# Mutating a helical minibinder against a PIN domain

The target was a PIN domain protein from Bacteroidota. The surface covered by the binder was largely helical and rich in acidic side chains, with hydrophobic patches, a lysine and an arginine among them.

Target sequence: MKLRVYIDTSVVGGYFDEEFEDVTKLFFDRVFKKDFLVYFSEVSEAELSLAPDFVKDLKSKIPIDCYRFLELDDESRELAETYINEKVLGKASLDDAFHIAVATVNRLDVLVSWNFKHIVNYDKIKLFNSINLRLGYPLIEIRSPKEFVRYESND

Starting binder, 65 residues: SLEEIMATLDPDFTTAYASLMAALKADDESDDGEEKAELDKLIPILIDEFFDVPKQKRAVRRAMQ

Modelled complex:
């Protein structure tokens, strides 16, 4: 059974970012080999619609049989708004809250992101998961691409 | 820019997202109580629009299949 991996748009952009591209390319090598299922959502689509064409082109190269798309439903909206209302994220980061909420509601195995400020943040992850547990959701695993590829390479 | 935000309330998903994010940023940065009160009225409308546009797009897509 393949791992179910949600990525935010920062991972797609990281493929072209000098700071992150080496690790991000290792991550995408595994995607192109179909080693796991990669999940996007309507939030990802909205963000990518504003991105340069070369970023959109990378997404289009993902093999269709490992690509998955998640709708942004009312349950995900309510959870994201809970993260905002409880001050885990500021209102201006509602899109980041949507990413975490969608991945949590759909019970994905891991969320992978380069967003250290709002997503891959130790104190915030504890707060997200405190809310998740209280509301009856599973804990969400959150990793940077660097942490994710290092974990996979150990096996 | 409240007027600019209202003018971009086209149901296009990209525009709905951009309008929502702009309003949230304006609210976060504002020190003007009247501006914040107007944004507090607008933001729920923009959130609803952001969610409703893809629902409409999915319904059209299914009807064409």
């Amino acid at each position: 059974m393949k791992l179910r991996v949600y990525i935010d748009t920062s991972v797609v952009g990281g493929y072209f970012d000098e700071e992150f591209e080496d690790v991000t390319k290792l991550f995408f090598d595994r995607v192109f080999k179909k080693d796991f299922l990669v999940y996007f959502s309507e939030v990802s689509e909205a963000e990518l619609s504003l991105a340069p064409d070369f970023v959109k082109d990378l997404k289009s190269k993902i093999p269709i049989d490992c690509y998955r798309f998640l709708e942004l439903d009312d349950e995900s909206r309510e959870l994201a708004e809970t993260y905002i209302n409880e001050k885990v994220l500021g209102k201006a980061s509602l899109d980041d809250a949507f990413h975490i909420a969608v991945a949590t509601v759909n019970r994905l195995d891991v969320l992978v992101s380069w967003n250290f400020k709002h997503i891959v943040n130790y104190d915030k992850i504890k707060l997200f998961n405190s809310i998740n547990l209280r509301l009856g959701y599973p804990l969400i695993e959150i990793r940077s691409p660097k942490e994710f590829v290092r974990y996979e390479s150990n096996d | 820019s409240l007027e600019e935000i209202m003018a971009t309330l086209d149901p296009d998903f990209t525009t709905a997202y951009a309008s929502l994010m702009a309003a949230l940023k304006a609210d976060d940065e504002s020190d003007d109580g009247e501006e914040k009160a107007e944004l507090d009225k607008l933001i729920p409308i923009l959130i609803d629009e952001f969610f409703d546009v893809p629902k409409q797009k999915r319904a059209v897509r299914r009807a064409m299949q």

The binder's first helix lay along target residues E42 to L50 and K91 to D95, while its second reached E71, L72, D74, R77 and F98. All structures and binding changes here came from a model's assessment of each interface, and none was measured. Each mutant was made from, and compared with, the best design so far, called the template. Mutations always refer to the binder.

## K55E

K55, in the second helix, formed a salt bridge with target D74. Under K55E, interaction with the target was predicted to be disfavoured, and the template stayed. The mutant could not be placed with confidence, probably because the charge reversal turned attraction into repulsion.

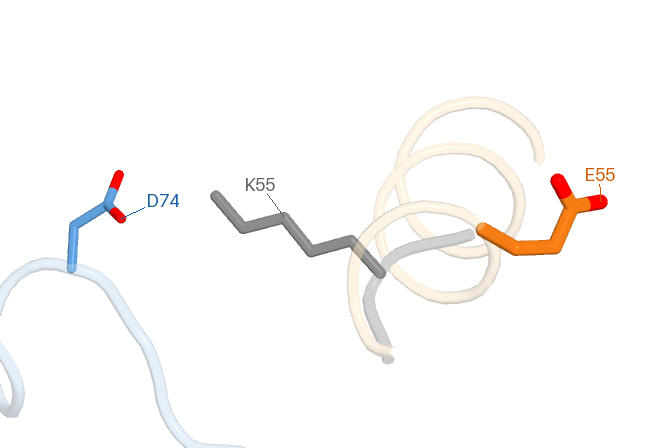
K55E laid onto the template's pose near target D74, with the old side chain gray, the new one orange and target residues blue. Only one of the repeated predictions is pictured each time, with dashes for its possible hydrogen bonds; only those that persist from model to model count as bonds in the text.

## P44S

P44, also in the second helix, had no lasting contact with the target. The predicted affinity of P44S came out behind the template's, with no dependable binding geometry. The contacts did not explain this, though replacing a proline can change a helix's shape.

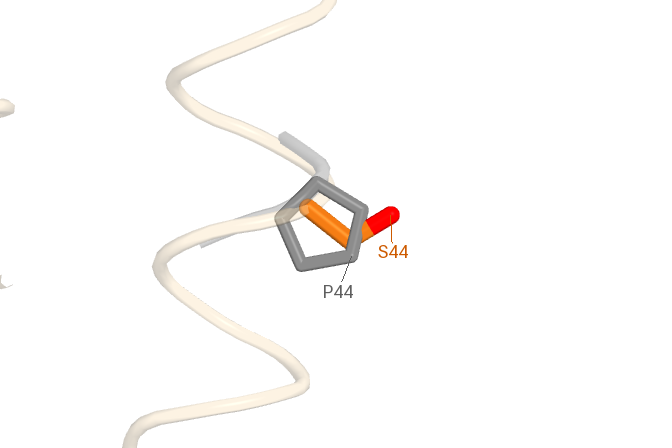
P44S laid onto the template's pose, with no target residue near enough to draw.

## K55Y

This mutant put tyrosine in place of the lysine paired with target D74. Its computed effect on binding was detrimental, and its placement was uncertain. Since a neutral ring failed as glutamate had, losing the positive charge was a likely cause of both results.

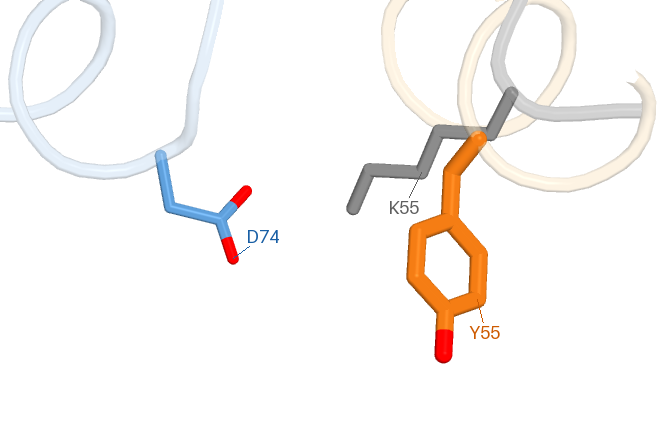
K55Y beside target D74.

## L24Q and I47L

L24, in the first helix, rested against target K91 and L94, and I47 met L94 from the second. With L24Q and I47L, the modelled interaction was disfavoured and no reliable complex emerged. A polar glutamine or a differently branched leucine may have spoiled the hydrophobic cover over L94.

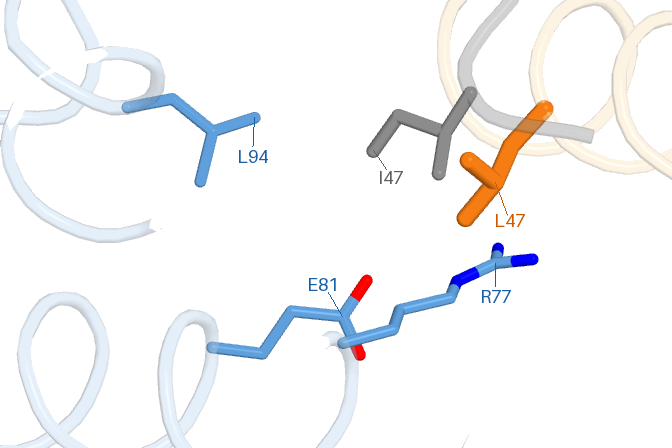
I47L laid onto the template's pose, with target R77, E81 and L94.

## D48Q and R58Y

Both positions lay in the second helix, where D48 formed a salt bridge with target R77, and R58 with E42 and E71. The predicted affinity of D48Q with R58Y fell behind, and the pose was unresolved. Each mutation removed a charge that complemented the target, so either could have been responsible.

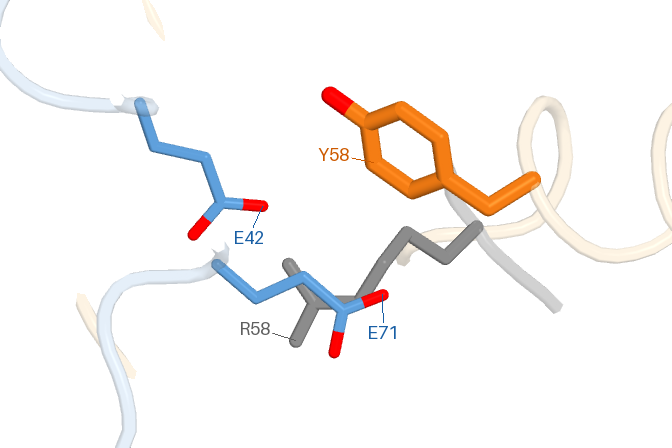
R58Y laid onto the template's pose, with target E42 and E71.

## Y17V and L20Y

In the first helix, Y17 lay against target A46, E47, L50 and D95 and hydrogen-bonded to D95, while L20 only grazed L94. The computed effect of Y17V with L20Y was detrimental, leaving no trustworthy pose. Valine may have been too small for its site, or tyrosine too bulky at position 20.

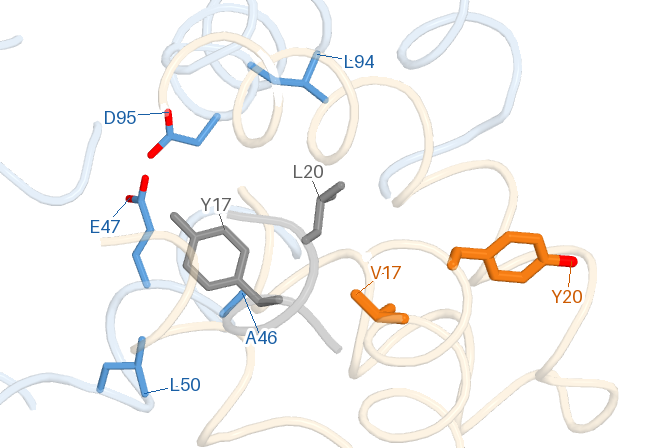
Y17V and L20Y laid onto the template's pose, with target A46, E47, L50, L94 and D95.

## Y17F

Y17F kept the ring but removed the hydroxyl, and with it the side chain's means of hydrogen bonding to target D95. Interaction with the target was predicted to be favoured, and this mutant became the template.

The binder shifted. F17 still touched A46, E47 and D95, but left L50 and reached V43 and F98. Binder K25 gained a hydrogen bond to the backbone of target A92 and M21 met L94, while T14 traded S49 for A46 and I47 lost L94. The site apparently valued a hydrophobic ring more than the polar bond.

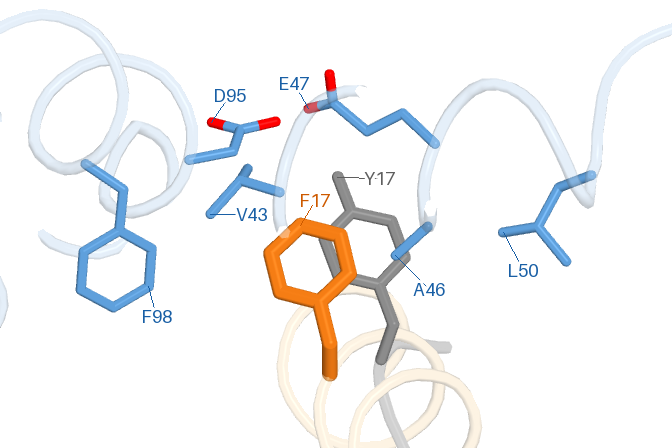
Y17F among target V43, A46, E47, L50, D95 and F98.

## A18E and F50I

A18, in the first helix, brushed target L50. F50, in the second, leaned on L72, R77 and F98, with a backbone hydrogen bond to R77. The modelled affinity of A18E with F50I trailed the template's, and the binding mode was unclear. Isoleucine may have covered less of the hydrophobic patch, or another acid may have suited this surface poorly.

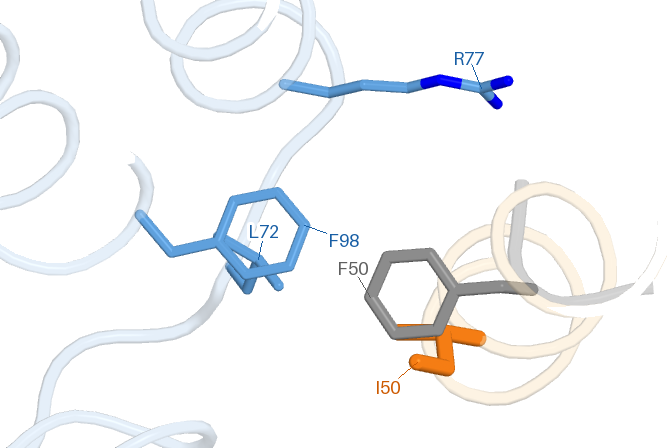
F50I with target L72, R77 and F98.

## K57R

K57, in the second helix, made no consistent target contact, and arginine preserved its charge. The predicted effect of K57R on binding was strongly detrimental, with no credible pose. The contacts offered no explanation for so large a loss.

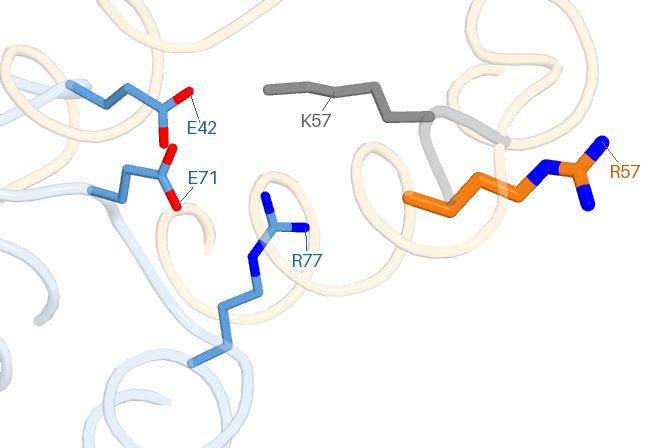
K57R laid onto the template's pose, with target E42, E71 and R77.

## D28H

D28, in the first helix, sat against A92 in a target loop. Under D28H, the computed interaction was heavily disfavoured and the binder had no assured position. The imidazole may have crowded the loop, or the negative charge may have been useful near target K91.

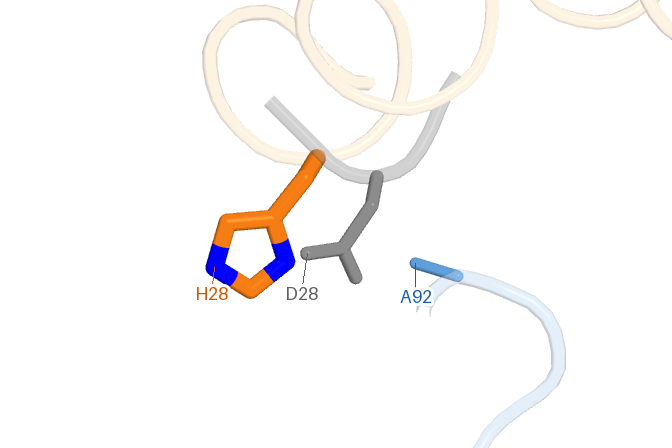
D28H laid onto the template's pose, beside target A92.

## I5V and P54D

I5, in the first helix, touched target Y67, and P54, in the second, touched R77. The predicted affinity of I5V with P54D came out behind, without a dependable pose. Although aspartate could in principle pair with R77, nearby target D74 may have repelled it. The shorter valine could also have contributed.

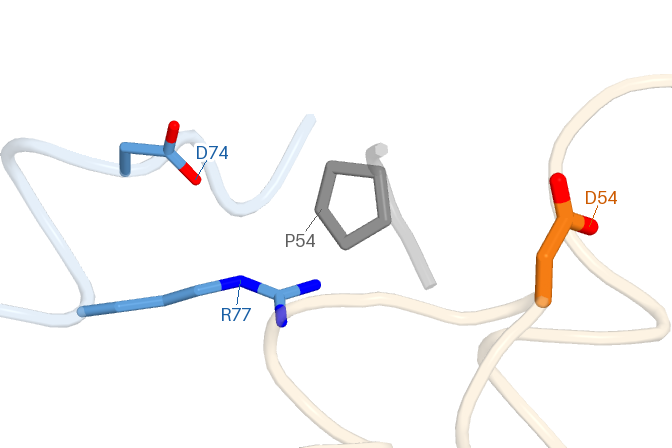
P54D laid onto the template's pose, with target D74 and R77.

## S1P and L20Q

S1, at the binder's N-terminus, made only glancing contact with target I64, as L20 did with L94. The modelled effect of S1P with L20Q was severely detrimental, and the complex was poorly defined. Such light contacts hardly explained this, although L20 may have supported the binder's own fold.

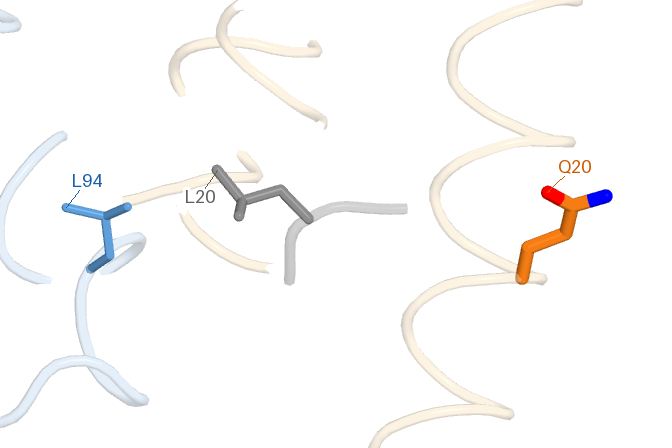
L20Q laid onto the template's pose, near target L94.

## D27E and P54L

In this template, D27 of the first helix had no persistent target contact, while P54 rested on R77. Under D27E with P54L, interaction was predicted to be strongly favoured, and both mutations joined Y17F in the new template.

The pose moved again. L54 settled against target E42 and L72, whereas E27 only skimmed K91. Binder T14 regained its hydrogen bond to S49, F13 moved from E42 to E45, F17 left V43, and D10 came close to the like-charged E45. Leucine plausibly added hydrophobic contact and allowed a more regular helix, but neither mutation was tested alone.

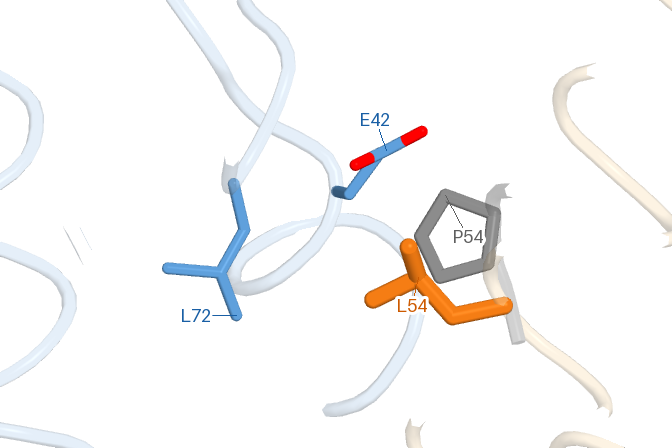
P54L with target E42 and L72, the old binder laid onto the new pose.

## F51K

F51, in the second helix, nestled against target L72, R77 and F98. The computed affinity of F51K came out far behind the template's. In a shifted pose, K51 touched R77 but neither L72 nor F98, and binder T14 lost its bond to S49. Giving up hydrophobic contact while bringing positive charges together probably accounted for the drop.

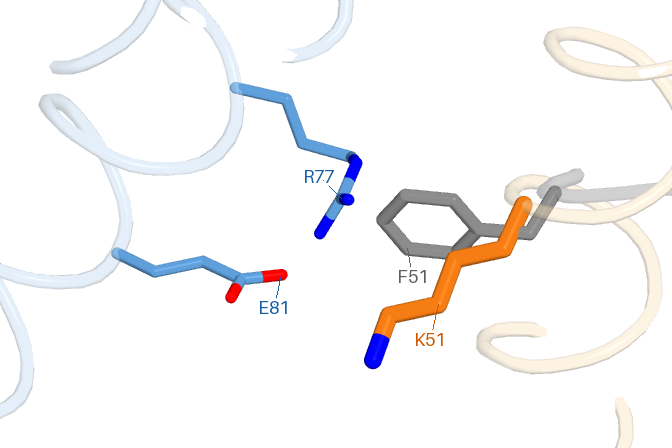
F51K with target R77 and E81, the old binder laid onto the new pose.

## R61W

R61, late in the second helix, formed salt bridges with target E42 and E45 and lay against F69. The predicted effect of R61W on binding was detrimental. Tryptophan found no stable contact, and a new salt bridge from binder E27 to target K91 did not compensate. This acidic patch seemed to need charge more than bulk.

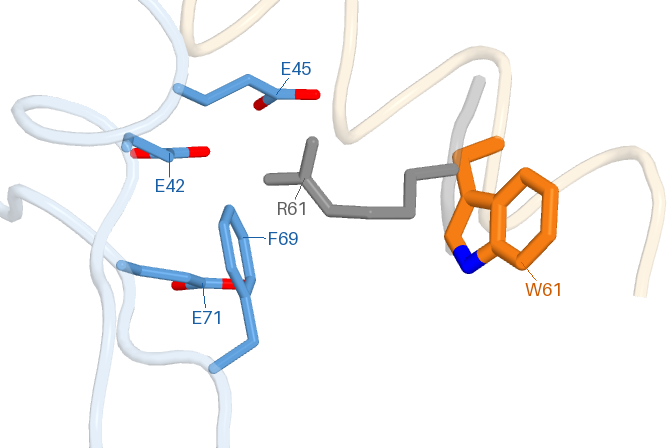
R61W with target E42, E45, F69 and E71.

## F13M

F13, in the first helix, lay over target E45 and A46. Under F13M, the modelled interaction was essentially unaffected, so the template was kept. Methionine touched the same residues, suggesting that a flexible hydrophobic chain could stand in for the ring. Elsewhere, binder I47 gained contact with R77, F17 lost D95, and R61 lost its bridge to E45.

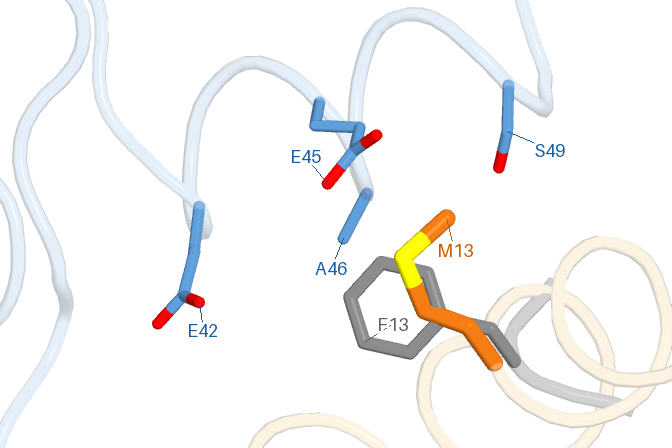
F13M with target E42, E45, A46 and S49.

## K55F and R58Y

K55 still paired with target D74, while R58 bridged E42 and E71 and hydrogen-bonded to the backbone of L72. The predicted affinity of K55F with R58Y fell far behind, and no convincing pose remained. Their shares could not be separated, but the result fitted the earlier losses when these positive charges were removed.

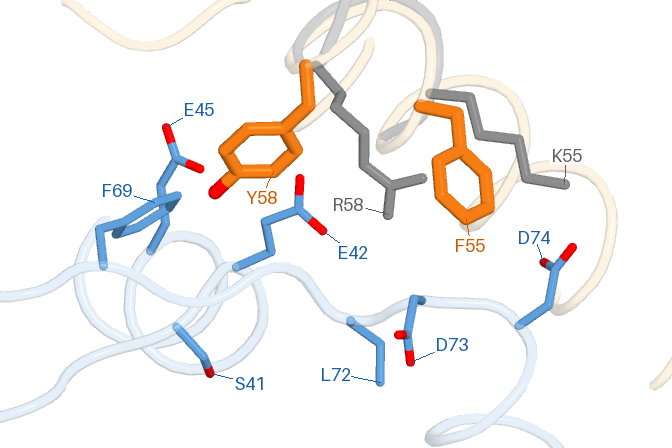
K55F and R58Y laid onto the template's pose, with target S41, E42, E45, F69, L72, D73 and D74.

## What the target wanted from a binder

The best design carried Y17F, D27E and P54L. Its interface was modelled with confidence, and it was predicted to bind far better than the starting design.

Final binder: SLEEIMATLDPDFTTAFASLMAALKAEDESDDGEEKAELDKLIPILIDEFFDVLKQKRAVRRAMQ

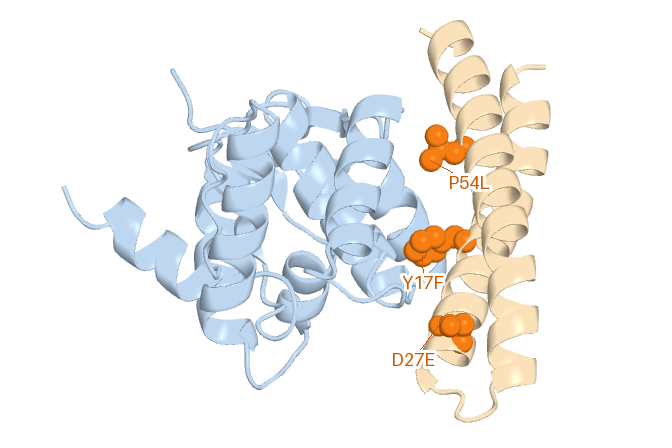
The final complex, with the target pale blue, the binder pale orange and the side chains that differ from the start as orange spheres.

The predictions favoured a hydrophobic centre. Binder position 17 did best with phenylalanine against target A46 and L50, and F51 covered target L72 and F98. L54, which arrived together with E27, extended the cover over L72. Position 13 accepted phenylalanine or methionine, and binder L24 lay over target L94.

Around that centre, the predictions favoured complementary charges. Binder K55 paired with target D74, and R61 with E42 and E45; single mutations supported both. Binder R58, meeting E42 and E71, and D48, meeting R77, looked useful too, though they were changed only in double mutants.

The changes to avoid, by these predictions, were aromatic or acidic replacements for the binder's basic contact residues, lysine at position 51 beside target R77, and histidine at position 28. Even P44S and K57R, at positions with no regular target contact at the time, lowered predicted binding, so a lack of contacts did not make a position safe to mutate.